User: My target is a putative RecA/RadA family phage recombinase from Chryseobacterium sp. 7.

Target sequence: MKNYIEKGEFLHTVLEDTVKGGDLVIKEDTIGVAVSDGNGIDLCAIAVEGVFELPKATGVALSQGKKAYFISADKTVTGVASGNTLIGYVWETADATNPVVRVKIG

Starting nanobody: QVQLQESGGGLVQPGGSLRLSCTASESVDNIFLMGWYRQISGKERELVARIRWSGGETDYSDSVKGRFTITRDNTKNTVYLQMNSLKRGDTAVYYCNALLISSHYIKYIWGQGTQVTVSS

Co-folded model of the target and the binder:
Amino acid sequence: MKNYIEKGEFLHTVLEDTVKGGDLVIKEDTIGVAVSDGNGIDLCAIAVEGVFELPKATGVALSQGKKAYFISADKTVTGVASGNTLIGYVWETADATNPVVRVKIG
Amino acid sequence: QVQLQESGGGLVQPGGSLRLSCTASESVDNIFLMGWYRQISGKERELVARIRWSGGETDYSDSVKGRFTITRDNTKNTVYLQMNSLKRGDTAVYYCNALLISSHYIKYIWGQGTQVTVSS
């Protein structure tokens, strides 16, 4: 197939040496996990599919299976679509007071 | 590079108390969450207590509610865990943890761990 390139599980980009394998990385509107340590020079893989634990907006309860949106300014997850970026689905219900939420991305 | 320095662990009798502290080694302005996890021998690391940095909201595991209290001092980048009414089941390595948020990453950093042993 002429349009098919690859499965798309990994995004390759240069990561600075402050990034260690296992860190969450924000590349524009994409969230992923660094597969290896960055060094500012070589392309590194970030895994862009999976379930990630992300910081959650204060006072927001998120139910399992609902859409999860990312507030760019706060780097937190909310259930409010307006002004925010759809990133995936809530993997487990998170109470309003829970400071984090598990989200399926990709 | 941010590092977490822990103190306060040790040996205590059932019913006793300990106070853990954990300080970020550098001045940081991007802490979102700090807290304590523990690893009981043969088990996975589990949440004990954590505190949201800006608002001070706390989150405790059910097993420690009413016995443990987490507090923070934002000016010193330090979190404290007051552990009262300790039980043998609280014996574990306690790890300080911080969640950092920047424009380009969201990362956890971990302390080296401190042993708490509850034994008669």

How does this binder sit on it?

Reply: The structures and outcomes here all come from a structure prediction model, with nothing measured experimentally. Numbering is sequential along each chain, without an antibody scheme.

The binder's CDR3 lies along a target strand, with H104 and I106 making backbone hydrogen bonds to target I26 and L24, respectively. Binder K107 forms a salt bridge with target D23, and binder Y108 hydrogen-bonds to target E53. Binder F32, I101 and I106 gather around target P55, while CDR1 and CDR2 cover the target loop carrying P99.

User: What does L33V/G55N do? Binder L33 in CDR1 rests on target P99, and G55 in CDR2 has no lasting contact.

Reply: The pair comes out ahead in the prediction and becomes the baseline. V33 still meets target P99, and N55 grazes target T58. A shorter side chain may fit the proline ring more comfortably, but this round cannot separate the swaps.

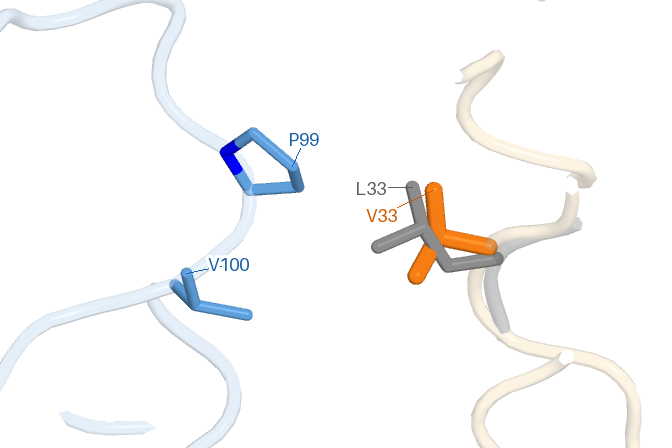
L33V beside target P99 and V100, with the old side chain gray, the new one orange and target residues blue. Throughout, dashed lines are the polar contacts of just the one model drawn; a bond that most other predictions lack is treated as absent in the text.

User: And R52W/N55T in CDR2? R52 hydrogen-bonds to the backbone of target K56, near that lysine's like charge, and lies against target T58 and P99. N55 only brushes target T58.

Reply: The calculation disfavors it. W52 contacts target T97 and P99 but lacks the backbone bond, and T55 finds no regular partner. Binder F32 loses target P99, and binder E57 loses target T58 and T97. The bulky ring may unsettle its neighbors, though the threonine could also contribute.

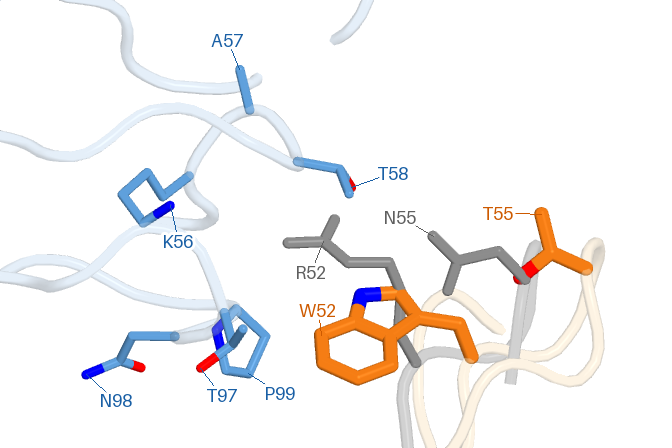
R52W/N55T with target K56, T58, T97 and P99.

User: What about L99I? Binder L99, in CDR3, makes only glancing contact with target P55 and V100.

Reply: By the model, this variant is more likely to bind, so I99 joins the baseline. Its own contacts remain faint. Elsewhere, binder Y105 gains target E16, and binder Y108 settles against target L24 while losing a hydrogen bond to target E53. Branching closer to the backbone may help indirectly by adjusting how CDR3 lies.

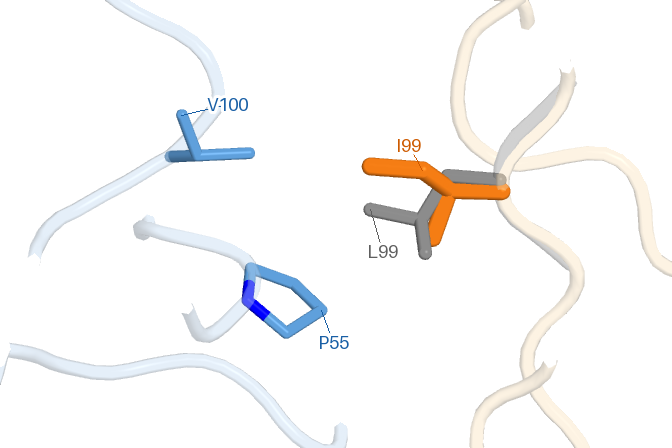
Binder swap L99I near target P55 and V100.

User: H104 in CDR3 pairs its backbone with that of target I26. How does H104D fare?

Reply: It falls far behind in the prediction, with no reliable placement on the target. Aspartate could make the same backbone bond, so the side chain is the likely cause. A negative charge may be costly so close to a hydrophobic stretch of strand.

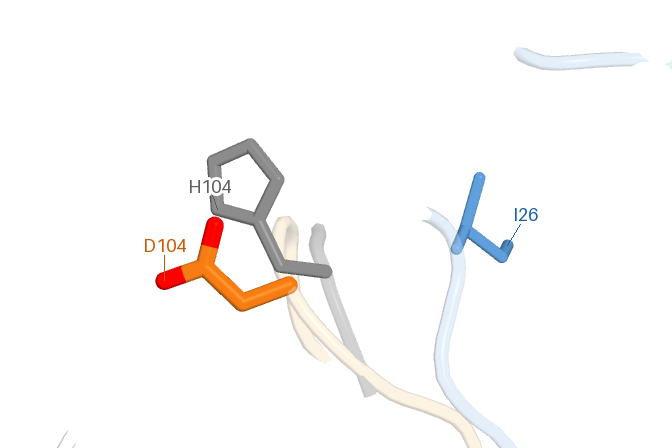
H104D next to target I26.

User: Binder V33 sits against target P99. What happens with V33I?

Reply: The model rates it less likely to bind, and valine stays. I33 touches the same proline, so the contacts don't explain the difference. Together with the earlier leucine, it suggests that this spot prefers a compact side chain.

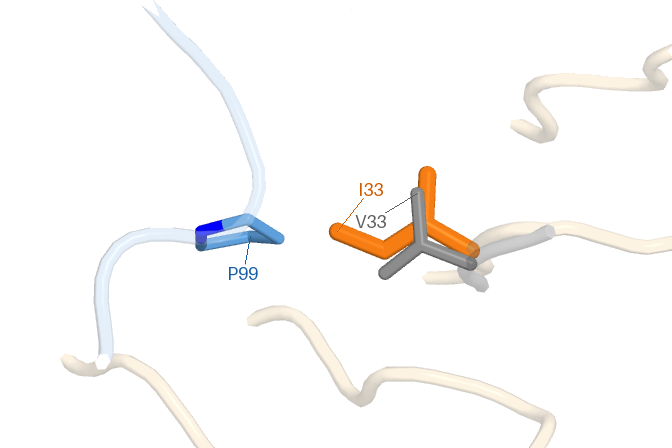
V33I beside target P99.

User: How about E57G/I106A? E57 in CDR2 hydrogen-bonds to target T58 and touches target T97. I106 pairs with the backbone of target L24 and nestles among target L24, I26 and P55.

Reply: This is strongly disfavored by the calculation, and no convincing complex emerges. Alanine would leave much of that hydrophobic patch uncovered, while glycine removes a polar contact and may loosen CDR2. Either could account for the loss.

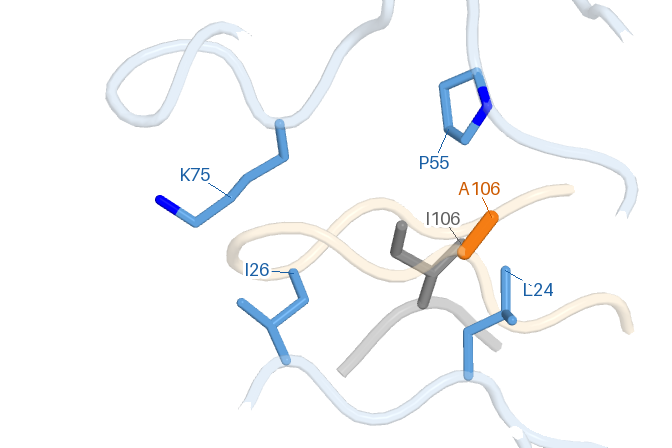
I106A, laid onto the earlier design's pose, with target L24, I26, P55 and K75.

User: K107 in CDR3 lies against target D23, forms a salt bridge with it and hydrogen-bonds to the backbone of target T18. What does K107Q give?

Reply: A design much less likely to bind, by the model. Q107 keeps the bond to target T18 and still touches target D23, but a neutral amide cannot form the salt bridge. Binder E57 also loses its bond to target T58. The positive charge appears to be what matters at this position.

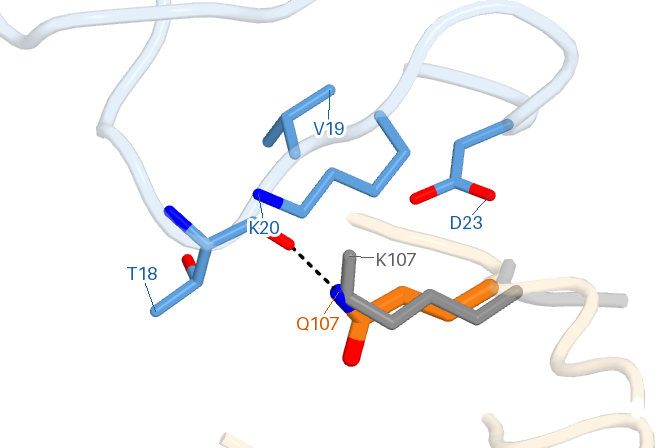
K107Q among target T18, V19, K20 and D23.

User: What about I106T alone, where isoleucine covers target L24, I26 and P55?

Reply: The prediction puts it far behind and cannot place the binder with confidence. Threonine is branched like isoleucine, but it is smaller and carries a hydroxyl. That probably suits this nonpolar patch poorly.

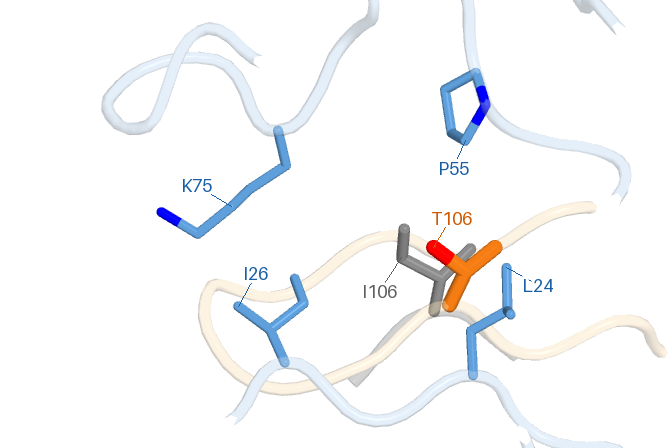
I106T, laid onto the earlier design's pose, with target L24, I26, P55 and K75.

User: In CDR3, I101 contacts target P55 and K75, and Y105 contacts target E16, V19 and V25. How does I101L/Y105F do?

Reply: The calculation disfavors it heavily. L101 keeps the same partners, whereas F105 retains only target V19. The tyrosine hydroxyl may help seat the ring, but leucine's different shape could matter too, and neither swap is isolated here.

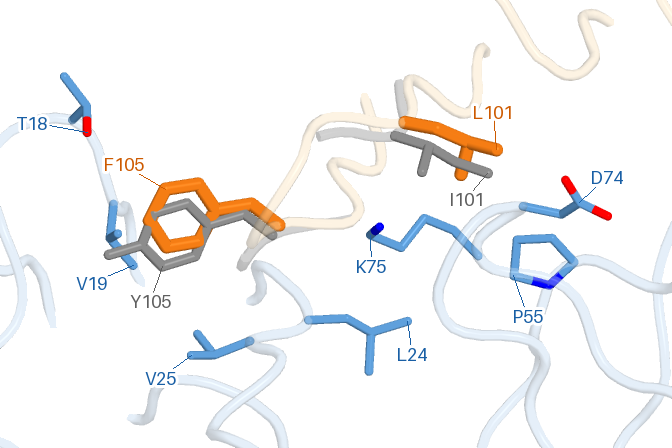
I101L/Y105F with target V19, V25, P55 and K75.

User: And Y105G, at the tyrosine lying across target E16, V19 and V25?

Reply: It comes out far behind in the prediction, leaving the pose uncertain. Glycine removes the whole ring and adds flexibility between the binder residues that pair with the target strand. Both effects plausibly hurt.

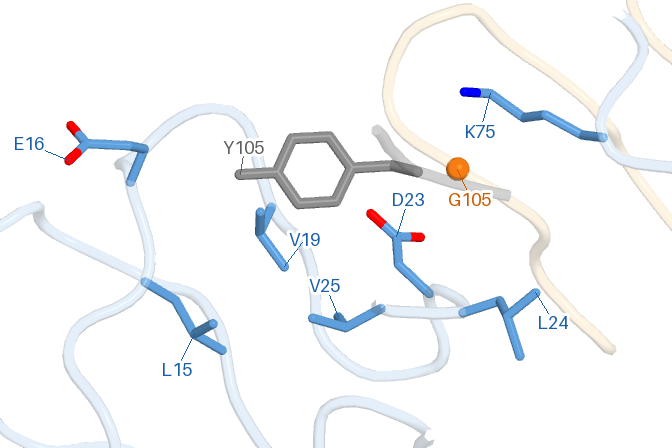
Y105G with target E16, V19, V25 and their neighbors.

User: What does I101F do to the binder's contact with target P55 and K75?

Reply: Binding becomes much less likely, by the model, and there is no dependable pose to inspect. A rigid aromatic ring may be too large for the space that isoleucine occupies.

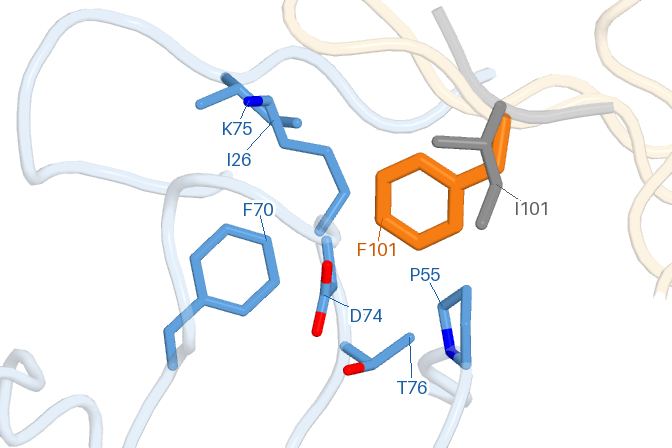
I101F, laid onto the earlier design's pose, with target P55, F70, K75 and T76.

User: Binder R52 bonds to the backbone of target K56, close to its positive charge, and touches target T58 and P99. What about R52E?

Reply: It is disfavored by the calculation. E52 hydrogen-bonds to target T58, but arginine's backbone bond and packing are gone, as is the bond from binder E57 to target T58. As with tryptophan, losing the bond to the target backbone seems to outweigh any relief from charge repulsion.

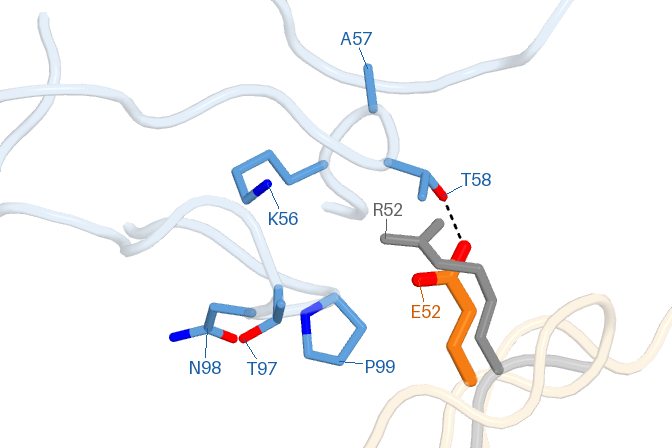
R52E near target K56, T58 and P99.

User: Binder N55 just grazes target T58. How does N55I turn out?

Reply: Far behind the baseline in the prediction. I55 touches target T58 just as lightly, but binder E57 loses its bond to that threonine, and binder R52 no longer sits near the charge of target K56. A branched hydrophobic residue may distort a CDR2 turn that asparagine accommodates.

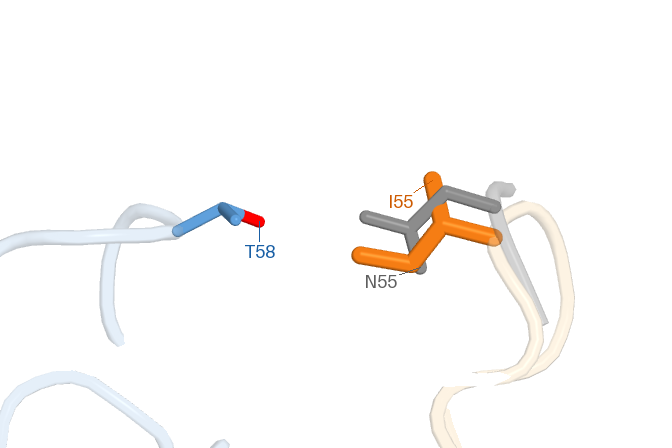
N55I beside target T58.

User: What of Y105S/K107T? Y105 covers target E16, V19 and V25, while K107 engages target D23 and the backbone of target T18.

Reply: The model finds this pair much less likely to bind and settles on no trustworthy arrangement. The ring and the positive charge disappear together. Their shares are unknown, but the result agrees with the single swaps Y105G and K107Q.

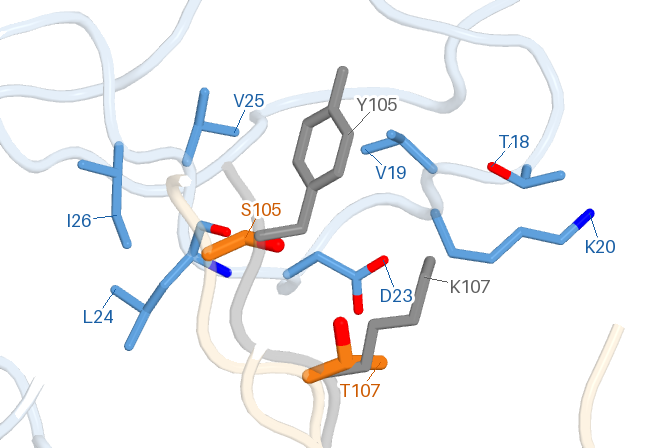
Y105S/K107T, laid onto the earlier design's pose, with target T18, V19, D23 and V25.

User: And I106M/Y108F? I106 sits on target L24, I26 and P55. Y108 leans on target L24 and hydrogen-bonds to the backbone of target E53.

Reply: The calculation strongly disfavors the combination. M106 keeps isoleucine's contacts and also reaches target F70. F108 stays on target L24 but loses the hydrogen bond, and binder Y105 loses target E16. The missing hydroxyl or methionine's flexibility may be responsible, and the added contact does not compensate.

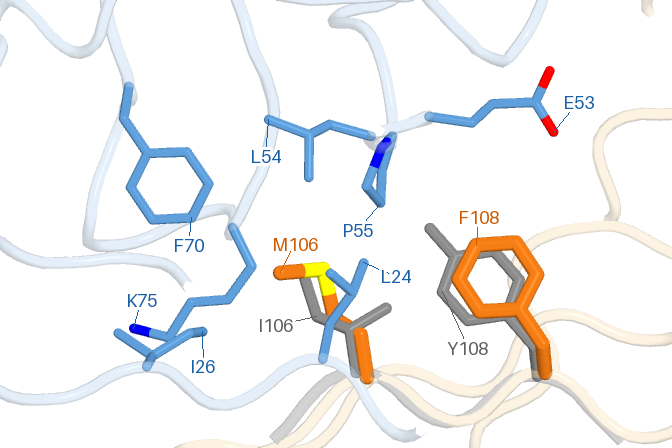
I106M/Y108F with target L24, I26, E53, P55 and F70.

User: R50 in CDR2 hydrogen-bonds to target N98 and rests on target P99. What happens with R50A?

Reply: It is favored by the calculation and enters the baseline. A50 still touches target P99, although binder R52 no longer does. Binder D59 now contacts and hydrogen-bonds to target T97, and the binder's framework Y37 bonds to target E53. Removing the long arginine may give these residues room to reach the target.

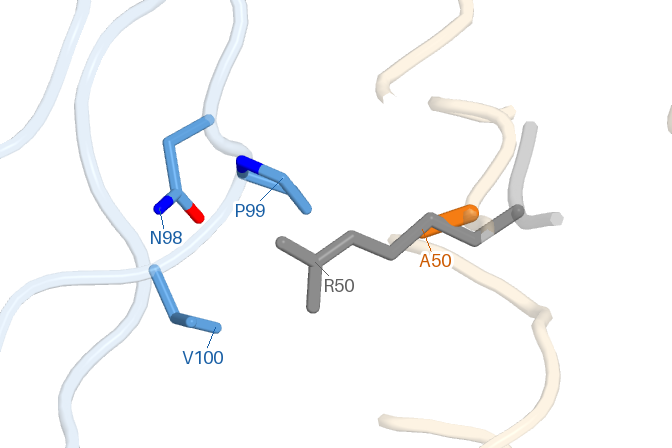
R50A beside target N98, P99 and V100.

User: On this baseline, Y105 still lies over target E16, V19 and V25. What does Y105D do?

Reply: It comes out behind in the prediction. The binder adopts a different pose, in which D105 has no consistent partner. A short, charged side chain probably cannot cover the target's valines and may be repelled by target E16.

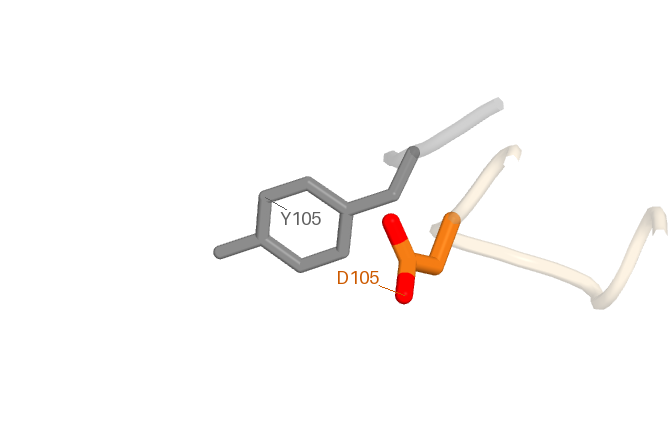
Y105D, with the old binder laid onto the new pose and no target residue close enough to be drawn.

User: How about H104S, where histidine pairs backbone to backbone with target I26?

Reply: The prediction is about level, so the baseline keeps histidine. S104 preserves the backbone bond, and binder Q1 picks up a contact with target K20. The histidine ring seems dispensable, which supports the idea that aspartate's charge is the trouble in H104D.

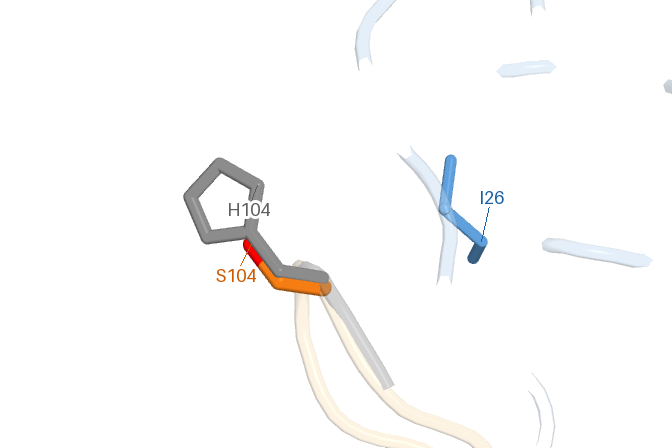
H104S next to target I26.

User: Which design is best overall?

Reply: The one carrying L33V/R50A/G55N/L99I. It comes out far ahead of the start in the prediction, with a confidently modelled interface.

Its sequence: QVQLQESGGGLVQPGGSLRLSCTASESVDNIFVMGWYRQISGKERELVAAIRWSNGETDYSDSVKGRFTITRDNTKNTVYLQMNSLKRGDTAVYYCNAILISSHYIKYIWGQGTQVTVSS

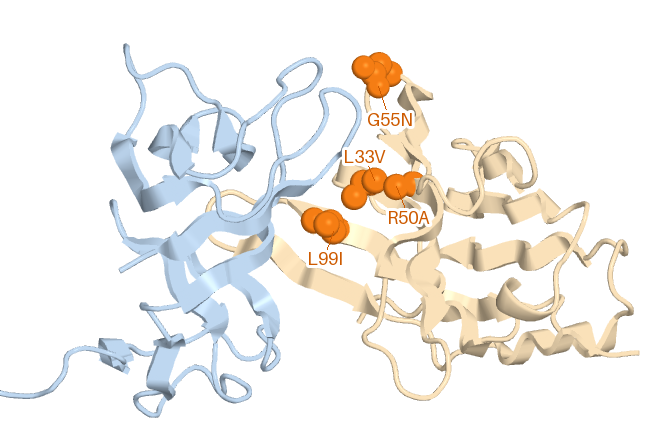
The whole final complex, with the target pale blue, the binder pale orange and side chains that differ from the start as orange spheres.

User: What does this target want from a binder?

Reply: The predictions favor a CDR3 whose backbone pairs with the target strand at L24 and I26. Along that binder loop, they prefer isoleucine at 106 for the hydrophobic patch, a positive lysine at 107 for target D23, tyrosine at 105 across target V19 and V25, and isoleucine at 101 against target P55. Binder Y108 is worth keeping, though its evidence comes from a paired swap, and position 104 accepts histidine or serine.

Around target P99, the calculation favors compact binder residues, valine at 33 and alanine at 50, alongside the unchanged F32. It also prefers binder R52 and N55 near target K56 and T58, and binder I99 at the edge of the interface.

In the binder, the predictions argue against acidic residues at 52, 104 or 105, small or polar replacements at 106, and losing the ring at 105 or the charge at 107. They also disfavor phenylalanine at 101 and isoleucine at 55, even though position 55 hardly meets the target.